Client: A glutamate sits on a loop in the site I am asking about, part of a C-type lysozyme inhibitor domain-containing protein from Pseudomonadota. The binder is a nanobody, and numbering runs sequentially along each chain.

Target: MDWGGRWLGPEGTYLEVSGGPGTYSITVRNLDGPRSFDAKAGSGTLVFVRDGTVETIRRGNGTDTGMKWLADKRDCLIVKAGEGYCRG

Starting nanobody: QVQLVQSGGGLVQAGGSLRLSCAASVRLSSLYFIGWYRQAPGKQRELVADISFGGKTYYADSGKGRFTISRDNAKNTVYLQMNRLKPEDTAVYYCHAPFKRDPDGQAWGQGTQVTVSS

Here is the predicted structure of the unmutated complex.
């Protein structure tokens, strides 16, 4: 519902959320191509495991991403500093 | 700002082949990716294949082993060779390229119908 759909990063990257509620599928596209992960909803977060690391996605604005190309966006998913995806 | 002009497509029997073309108004090296999405009636648009500015290719599972993406940098054109076509490949195919670091910089072609009869 509020997580669902494609969130856009810089340089053609994206994060796409499907499924829910509670359990989601996440597709993250970087320059090496898309990769898919199972994700679970937490308290205001989505949690998935990537390369042995537990990643926690939270909602925020473009400045929360630490990425200048997203700084003017208002509705974003933040995976970590330097990795964010936005809608507006 | 960036225009993508598509050609190819049409009606073909199952098992047949088609080649789609997409000509860019800029050098292909100025695009981060260029490739195709497709949309069948009542379905969401899905990535089929693309190629990065550095030449790395990606193929979605639906066409892997049957579809080949290639480029001609001199003509600013990419090609999707589609072999062993199936009725489920029937869709409108859209050329797509992100061309700016800002995510709003996306270009789409006009769409090309591919219809595969059984």
């Amino acid at each position: 519902m509020d997580w669902g759909g494609r969130w856009l990063g810089p340089e053609g990257t994206y994060l796409e959320v499907s499924g829910g509620p509670g359990t989601y599928s996440i597709t993250v596209r970087n320059l090496d191509g898309p990769r898919s992960f199972d994700a679970k909803a937490g308290s205001g977060t989505l949690v998935f495991v990537r390369d042995g690391t537990v990643e926690t996605i939270r909602r925020g604005n473009g400045t929360d991403t630490g990425m200048k190309w997203l700084a003017d966006k208002r509705d974003c998913l933040i995976v970590k500093a330097g990795e964010g995806y936005c809608r507006g | 700002q960036v225009q993508l002009v598509q050609s190819g497509g049409g009606l073909v029997q199952a098992g047949g082949s088609l080649r789609l073309s997409c000509a860019a108004s800029v050098r292909l090296s100025s695009l981060y990716f260029i490739g195709w999405y497709r949309q069948a009636p009542g379905k969401q648009r899905e990535l089929v294949a693309d190629i990065s500015f550095g030449g790395k290719t990606y193929y979605a599972d639906s066409g892997k082993g049957r579809f080949t993406i290639s480029r001609d940098n001199a003509k600013n054109t990419v090609y999707l060779q589609m072999n062993r076509l199936k009725p489920e490949d029937t869709a409108v195919y859209y050329c797509h390229a992100p061309f700016k670091r800002d995510p709003d910089g996306q270009a789409w072609g006009q769409g090309t119908q591919v219809t595969v009869s059984s």

Consultant: That is the target's Glu11. Strands contribute Arg6, Leu8, Arg29 and Pro34 to the site, loops add Gly12, Asp32 and Lys73, and Trp69 and Leu70 are helical. Every structure and binding outcome here comes from computation, not from measurement.

Client: Does the nanobody hold on more tightly with tyrosine 58 to asparagine?

Consultant: Seemingly not; its predicted grip loosens. Tyr58, in CDR2, rests against the target's Pro34, and the mutant cannot be placed reliably. Aromatic rings stack well on proline, which a small polar amide probably cannot match.

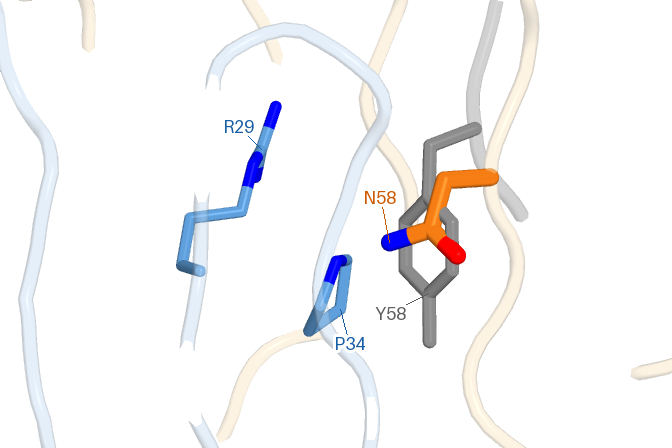
Tyrosine 58 to asparagine near the target's Arg29 and Pro34, with the old side chain gray, the new one orange and target residues blue. Dashes in these pictures mark polar contacts in a single prediction; only those that persist from model to model count as bonds in the text.

Client: Would arginine 101 to aspartate count as affinity-maturing?

Consultant: No, it erodes predicted affinity. Arg101, in CDR3, lies against the target's Glu11 and Trp69, holding Glu11 by both a salt bridge and a hydrogen bond between backbones. The mutant's placement is uncertain, but aspartate would plausibly repel Glu11 and fall short of Trp69.

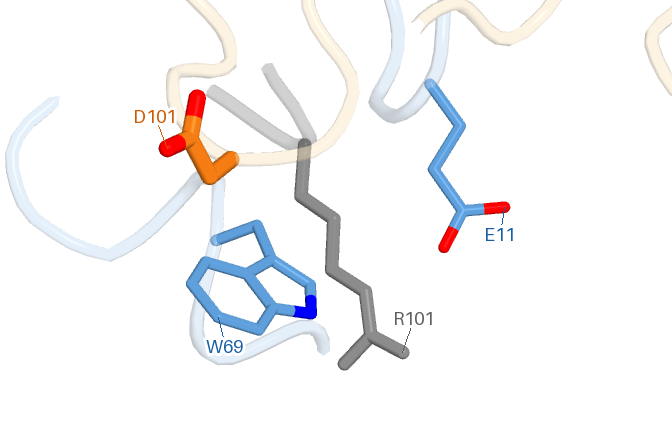
Arginine 101 to aspartate, overlaid on the earlier pose, with the target's Glu11 and Trp69.

Client: Characterise the outcome of phenylalanine 33 to methionine.

Consultant: Impaired binding is predicted. Phe33, in CDR1, covers the target's Gly12, Arg29 and Leu31, while the mutant finds no dependable position. Methionine may give up the ring's flat surface without offering a strong polar interaction in return.

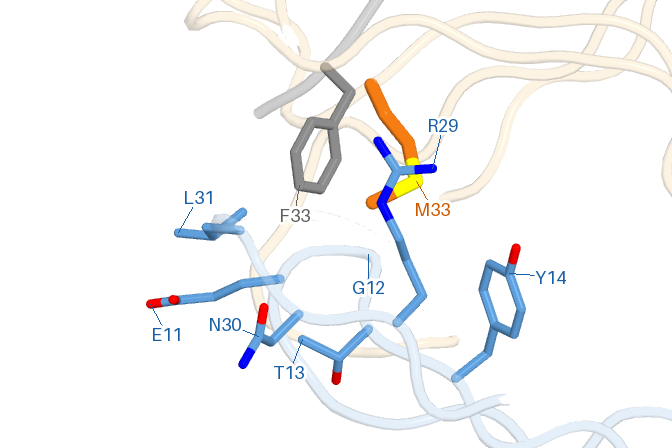
Phenylalanine 33 to methionine, with target residues including Gly12, Arg29 and Leu31.

Client: What is the consequence of glycine 54 to arginine?

Consultant: None, as predicted binding stays about level. Gly54, in CDR2, has no lasting contact with the target. Arginine grazes the target's Asp32, while the binder's Lys56 loses its salt bridge to that residue, so the effects may cancel. The starting nanobody remains the best design so far.

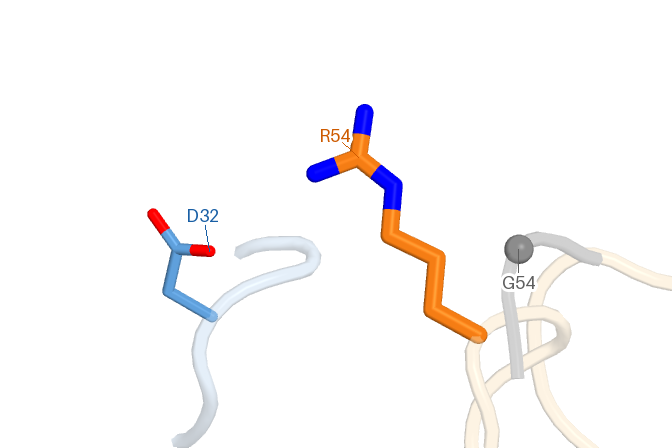
Glycine 54 to arginine beside the target's Asp32.

Client: Does the phenylalanine 33 to arginine mutant grip more tightly?

Consultant: Seemingly yes, by prediction, and it becomes the best design so far. Where the ring only lay against the target, arginine donates a hydrogen bond to the backbone of Gly12 and still leans on Arg29. That brings like charges close, but the hydrogen bond may outweigh the repulsion, and the binder's Asp50, paired with Arg29, could soften it.

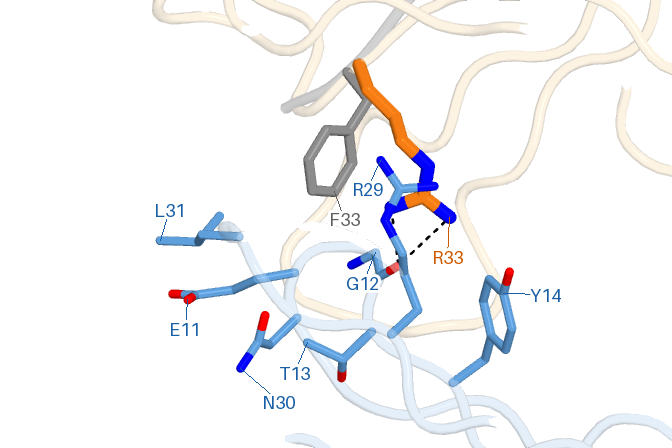
Phenylalanine 33 to arginine among target residues including Gly12, Tyr14 and Arg29.

Client: With Arg33 carried forward, would tyrosine 58 to asparagine mature affinity?

Consultant: No, predicted affinity erodes sharply. Tyrosine still meets the target's Pro34, and without it no convincing complex emerges. Arg33 apparently cannot make up for that ring.

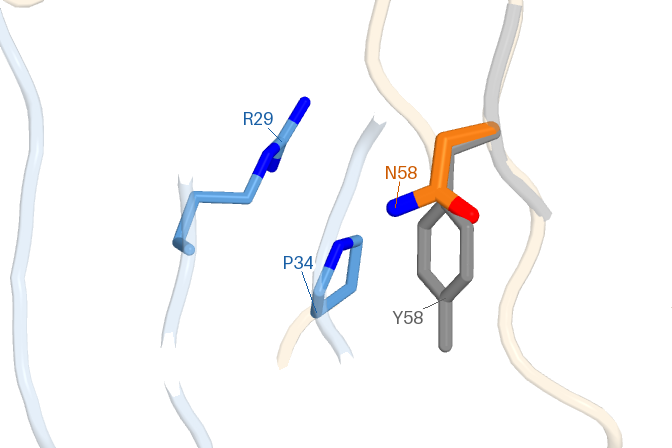
Tyrosine 58 to asparagine, overlaid on the earlier pose, with the target's Arg29 and Pro34.

Client: How would you characterise aspartate 104 to glutamate?

Consultant: Modelled binding is impaired. Either acid at this CDR3 position forms a salt bridge with the target's Lys73, so the contacts do not explain the drop. The longer, more flexible side chain may simply cost more to hold still.

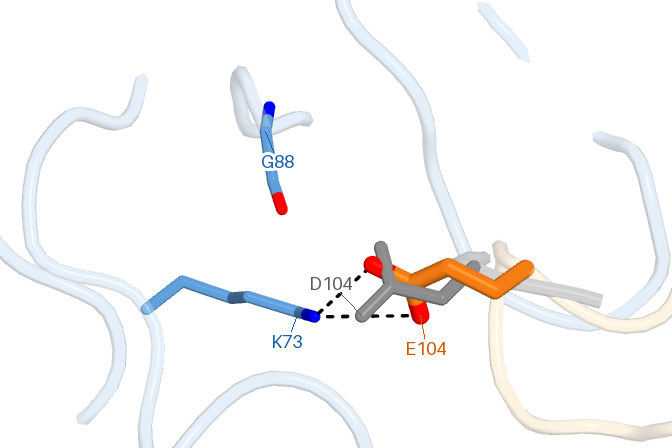
Aspartate 104 to glutamate with the target's Lys73 and Gly88.

Client: A verdict on tyrosine 32 to glycine?

Consultant: Decline, and a steep one in the predictions. Tyr32, in CDR1, presses against the target's Glu11, and the mutant's arrangement is left unresolved. Glycine removes that whole surface and may also slacken the binder's loop.

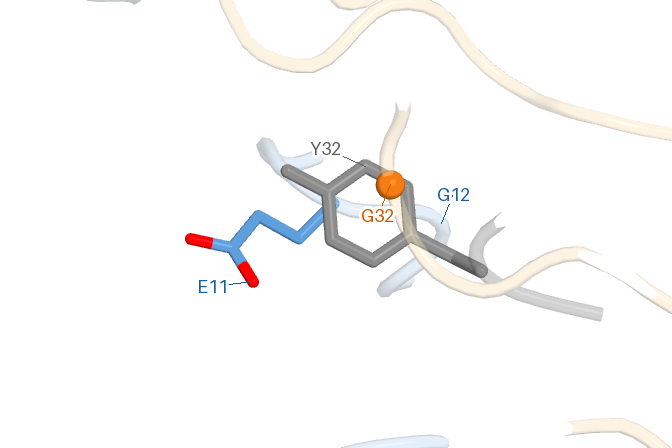
Tyrosine 32 to glycine near the target's Glu11 and Gly12.

Client: Does proline 98 to leucine tighten the hold?

Consultant: Seemingly not; the computed grip loosens greatly. Pro98, in CDR3, nestles against the target's Gly12, and the mutant has no trustworthy fit. Glycine allows a very close approach, so leucine may be too bulky, and proline's rigidity may also help shape CDR3.

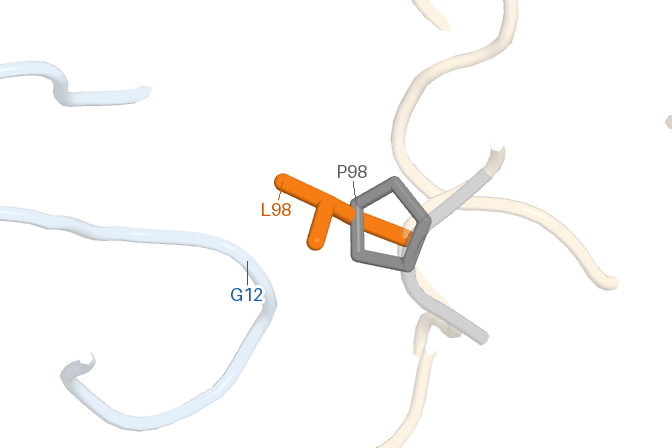
Proline 98 to leucine, overlaid on the earlier pose, with the target's Gly12.

Client: Would arginine 33 to leucine, together with aspartate 102 to tyrosine, be affinity-maturing?

Consultant: No, the pair badly erodes predicted affinity, and the binding mode becomes unclear. Leucine cannot make Arg33's hydrogen bond to the target's Gly12, and tyrosine cannot keep the salt bridge from Asp102, in CDR3, to the target's Lys73. Since the edits come together, neither can be singled out.

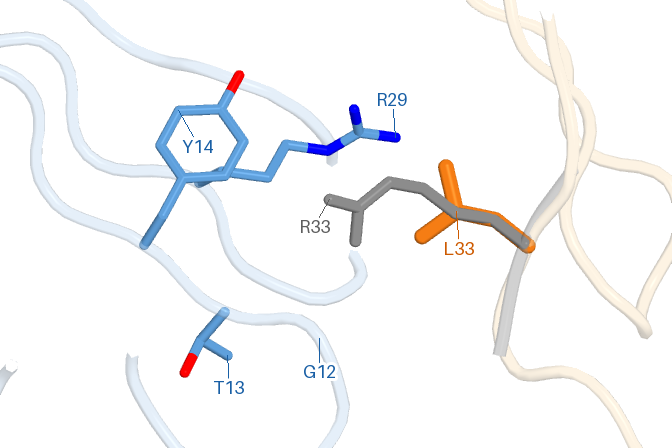
Arginine 33 to leucine, overlaid on the earlier pose, with the target's Gly12, Thr13, Tyr14 and Arg29.

Client: Characterise aspartate 50 to tryptophan.

Consultant: Severely impaired binding is expected. Asp50, in CDR2, forms a salt bridge with the target's Arg29, and the mutant cannot be positioned with any assurance. Tryptophan adds bulk and removes the charge, which probably leaves Arg29 and the binder's Arg33 together without their counterweight.

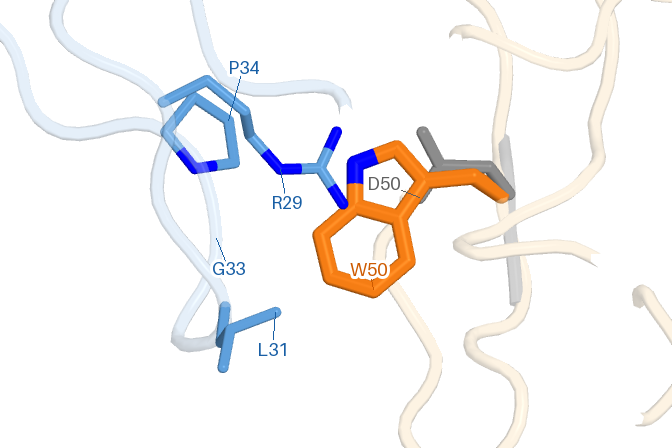
Aspartate 50 to tryptophan, overlaid on the earlier pose, with target residues including Arg29 and Pro34.

Client: And tyrosine 32 to leucine?

Consultant: Decline, as modelled. Leucine still touches the target's Glu11. The binder's Arg33 gains a hydrogen bond to the Glu11 backbone and its Leu47 reaches the target's Pro34, but its framework Tyr37 loses both packing and hydrogen bonding with the target's Arg6. Leucine seems only a partial substitute for the ring, with a cost paid elsewhere.

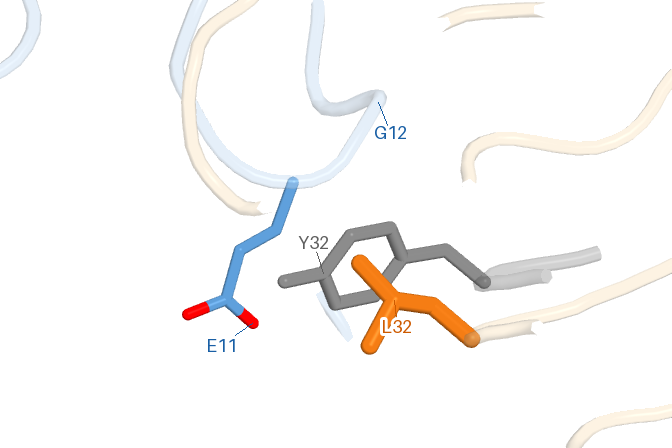
Tyrosine 32 to leucine beside the target's Glu11 and Gly12.

Client: Does the lysine 100 to alanine mutant hold on more tightly?

Consultant: Seemingly not; its predicted grip is far looser, with no credible docking. Lys100, in CDR3, only brushes the target's Glu11 and Gly12, too little to explain such a loss. It might support the loop's shape or supply positive charge near Glu11.

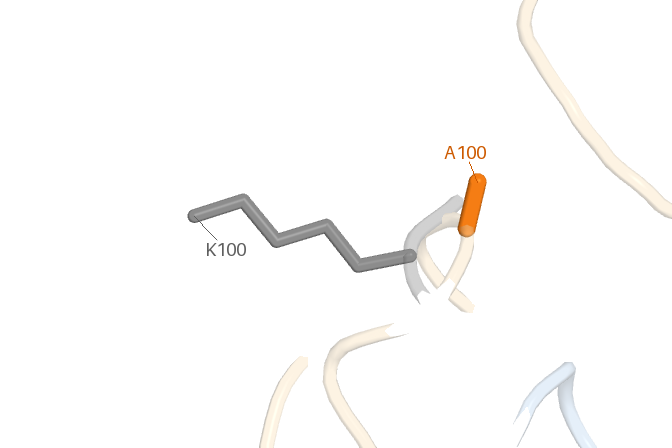
Lysine 100 to alanine, with no target residue near enough to be drawn.

Client: Would glycine 54 to arginine mature affinity now that Arg33 is present?

Consultant: Yes, it matures predicted affinity, and the mutant carrying Arg33 and Arg54 is now the best design so far. Neither glycine nor arginine keeps a stable contact with the target, so the contacts leave the gain unexplained. The same edit is neutral alongside Phe33, which suggests its value depends on the rest of the binder.

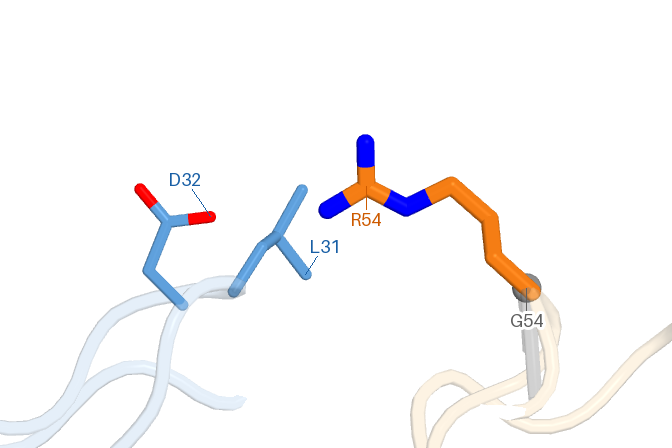
Glycine 54 to arginine with the target's Leu31 and Asp32.

Client: Characterise tyrosine 58 to asparagine on that background.

Consultant: Greatly impaired binding is predicted. The ring that lies on the target's Pro34 is gone, and again no reliable complex takes shape. Seeing a loss on each background strengthens the inference that this stacking matters.

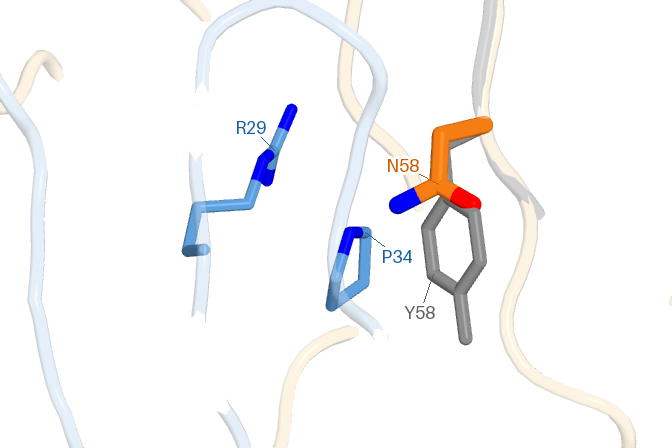
Tyrosine 58 to asparagine, superimposed on the earlier pose, near the target's Arg29 and Pro34.

Client: What verdict fits proline 103 to phenylalanine?

Consultant: Decline, by prediction. Pro103, in CDR3, sits against the target's Leu8, Gly9 and Leu70. Phenylalanine keeps the leucines and trades Gly9 for Lys73 and Cys86, but the nanobody shifts. Its Tyr37 no longer packs against the target's Arg6, its Pro98 leaves Gly12, and its Lys56 loses a hydrogen bond to the Asp32 backbone. The binder's Tyr32 picks up Gly12, while Arg33 nears the like-charged Arg6. The ring seems to suit this hydrophobic patch in chemistry but not in size.

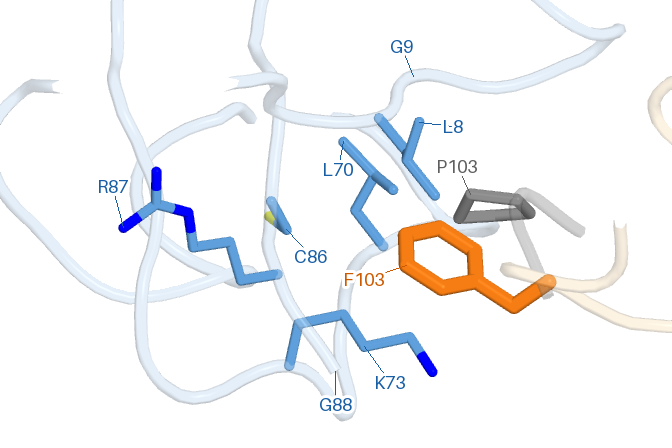
Proline 103 to phenylalanine among target residues including Leu8, Leu70, Lys73 and Cys86.

Client: Does tyrosine 32 to lysine give a firmer hold?

Consultant: Seemingly not; the modelled hold is much weaker. Tyrosine lies along the target's Glu11, and although lysine offers the opposite charge, the mutant settles nowhere convincingly. Taken with glycine and leucine, this suggests that a broad ring serves better here than a charge.

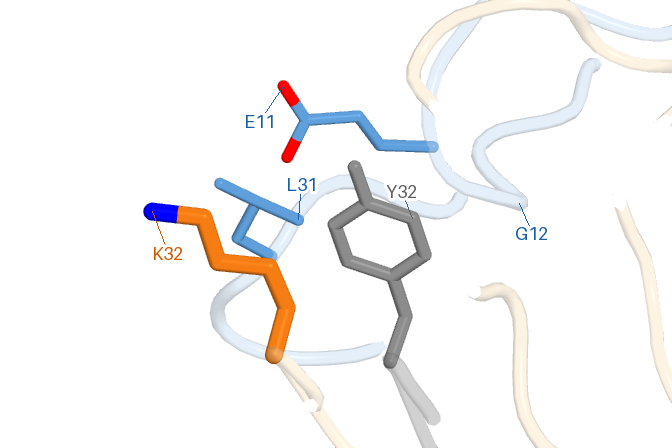
Tyrosine 32 to lysine with the target's Glu11, Gly12 and Leu31.

Client: Would arginine 101 to lysine, with aspartate 102 to serine, be affinity-maturing?

Consultant: Yes, predicted affinity matures, making this the best design so far. Lys101 keeps the backbone hydrogen bond to the target's Glu11 and the packing against Glu11 and Trp69, though not the salt bridge. Asp102 by now only skims the target's Trp69 and Lys73, and serine skims just Trp69. Elsewhere, the binder's Pro103 lets go of the target's Gly9, and its Asp104 nears the like-charged Asp72. These contacts do not account for the gain, and neither edit can be credited alone.

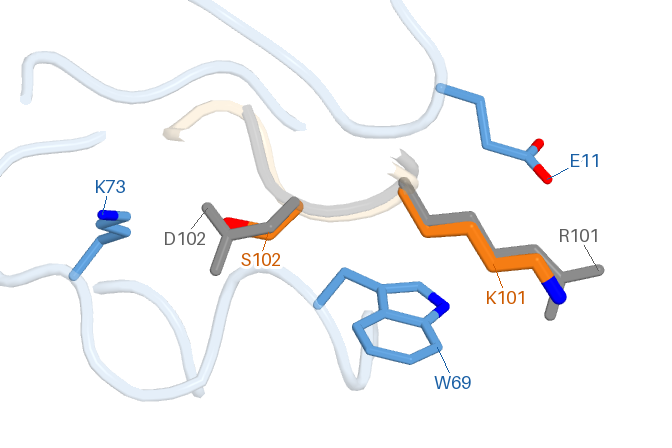
Arginine 101 to lysine and aspartate 102 to serine, with the target's Glu11, Trp69 and Lys73.

Client: Which design is best overall?

Consultant: The one carrying Arg33, Arg54, Lys101 and Ser102. It is predicted to bind far better than the starting nanobody, with moderate confidence in the modelled interface.

Final nanobody: QVQLVQSGGGLVQAGGSLRLSCAASVRLSSLYRIGWYRQAPGKQRELVADISFRGKTYYADSGKGRFTISRDNAKNTVYLQMNRLKPEDTAVYYCHAPFKKSPDGQAWGQGTQVTVSS

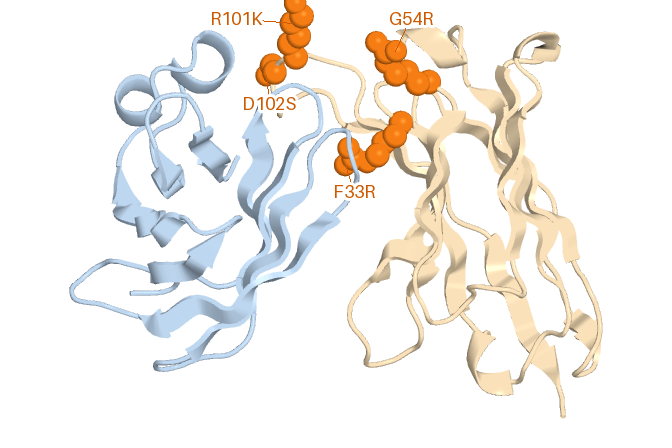
The whole final complex, with the target pale blue, the binder pale orange and side chains that differ from the start as orange spheres.

Client: So what does this target want from a binder?

Consultant: The predictions favor a close fit around its Glu11 and Gly12 loop. That means the binder's Tyr32 against Glu11, a compact Pro98 against Gly12, Arg33 hydrogen bonding to the Gly12 backbone, and a long basic side chain at 101 lying along Glu11 and Trp69.

Further out, they favor Asp50 opposite the target's Arg29, Tyr58 on its Pro34, Pro103 on its Leu8 and Leu70, and the shorter acid at 104 for its Lys73. The binder's Tyr37 and Lys56 add hydrogen bonds to the target's Arg6 and Asp32, though neither is edited directly. Lys100 and, on the Arg33 background, Arg54 are favored despite little or no contact, while Ser102 is supported only together with Lys101.

They argue against removing the ring at binder position 32 or 58, adding bulk at 50, 98 or 103, trimming Lys100, and placing methionine at 33 or an acid at 101.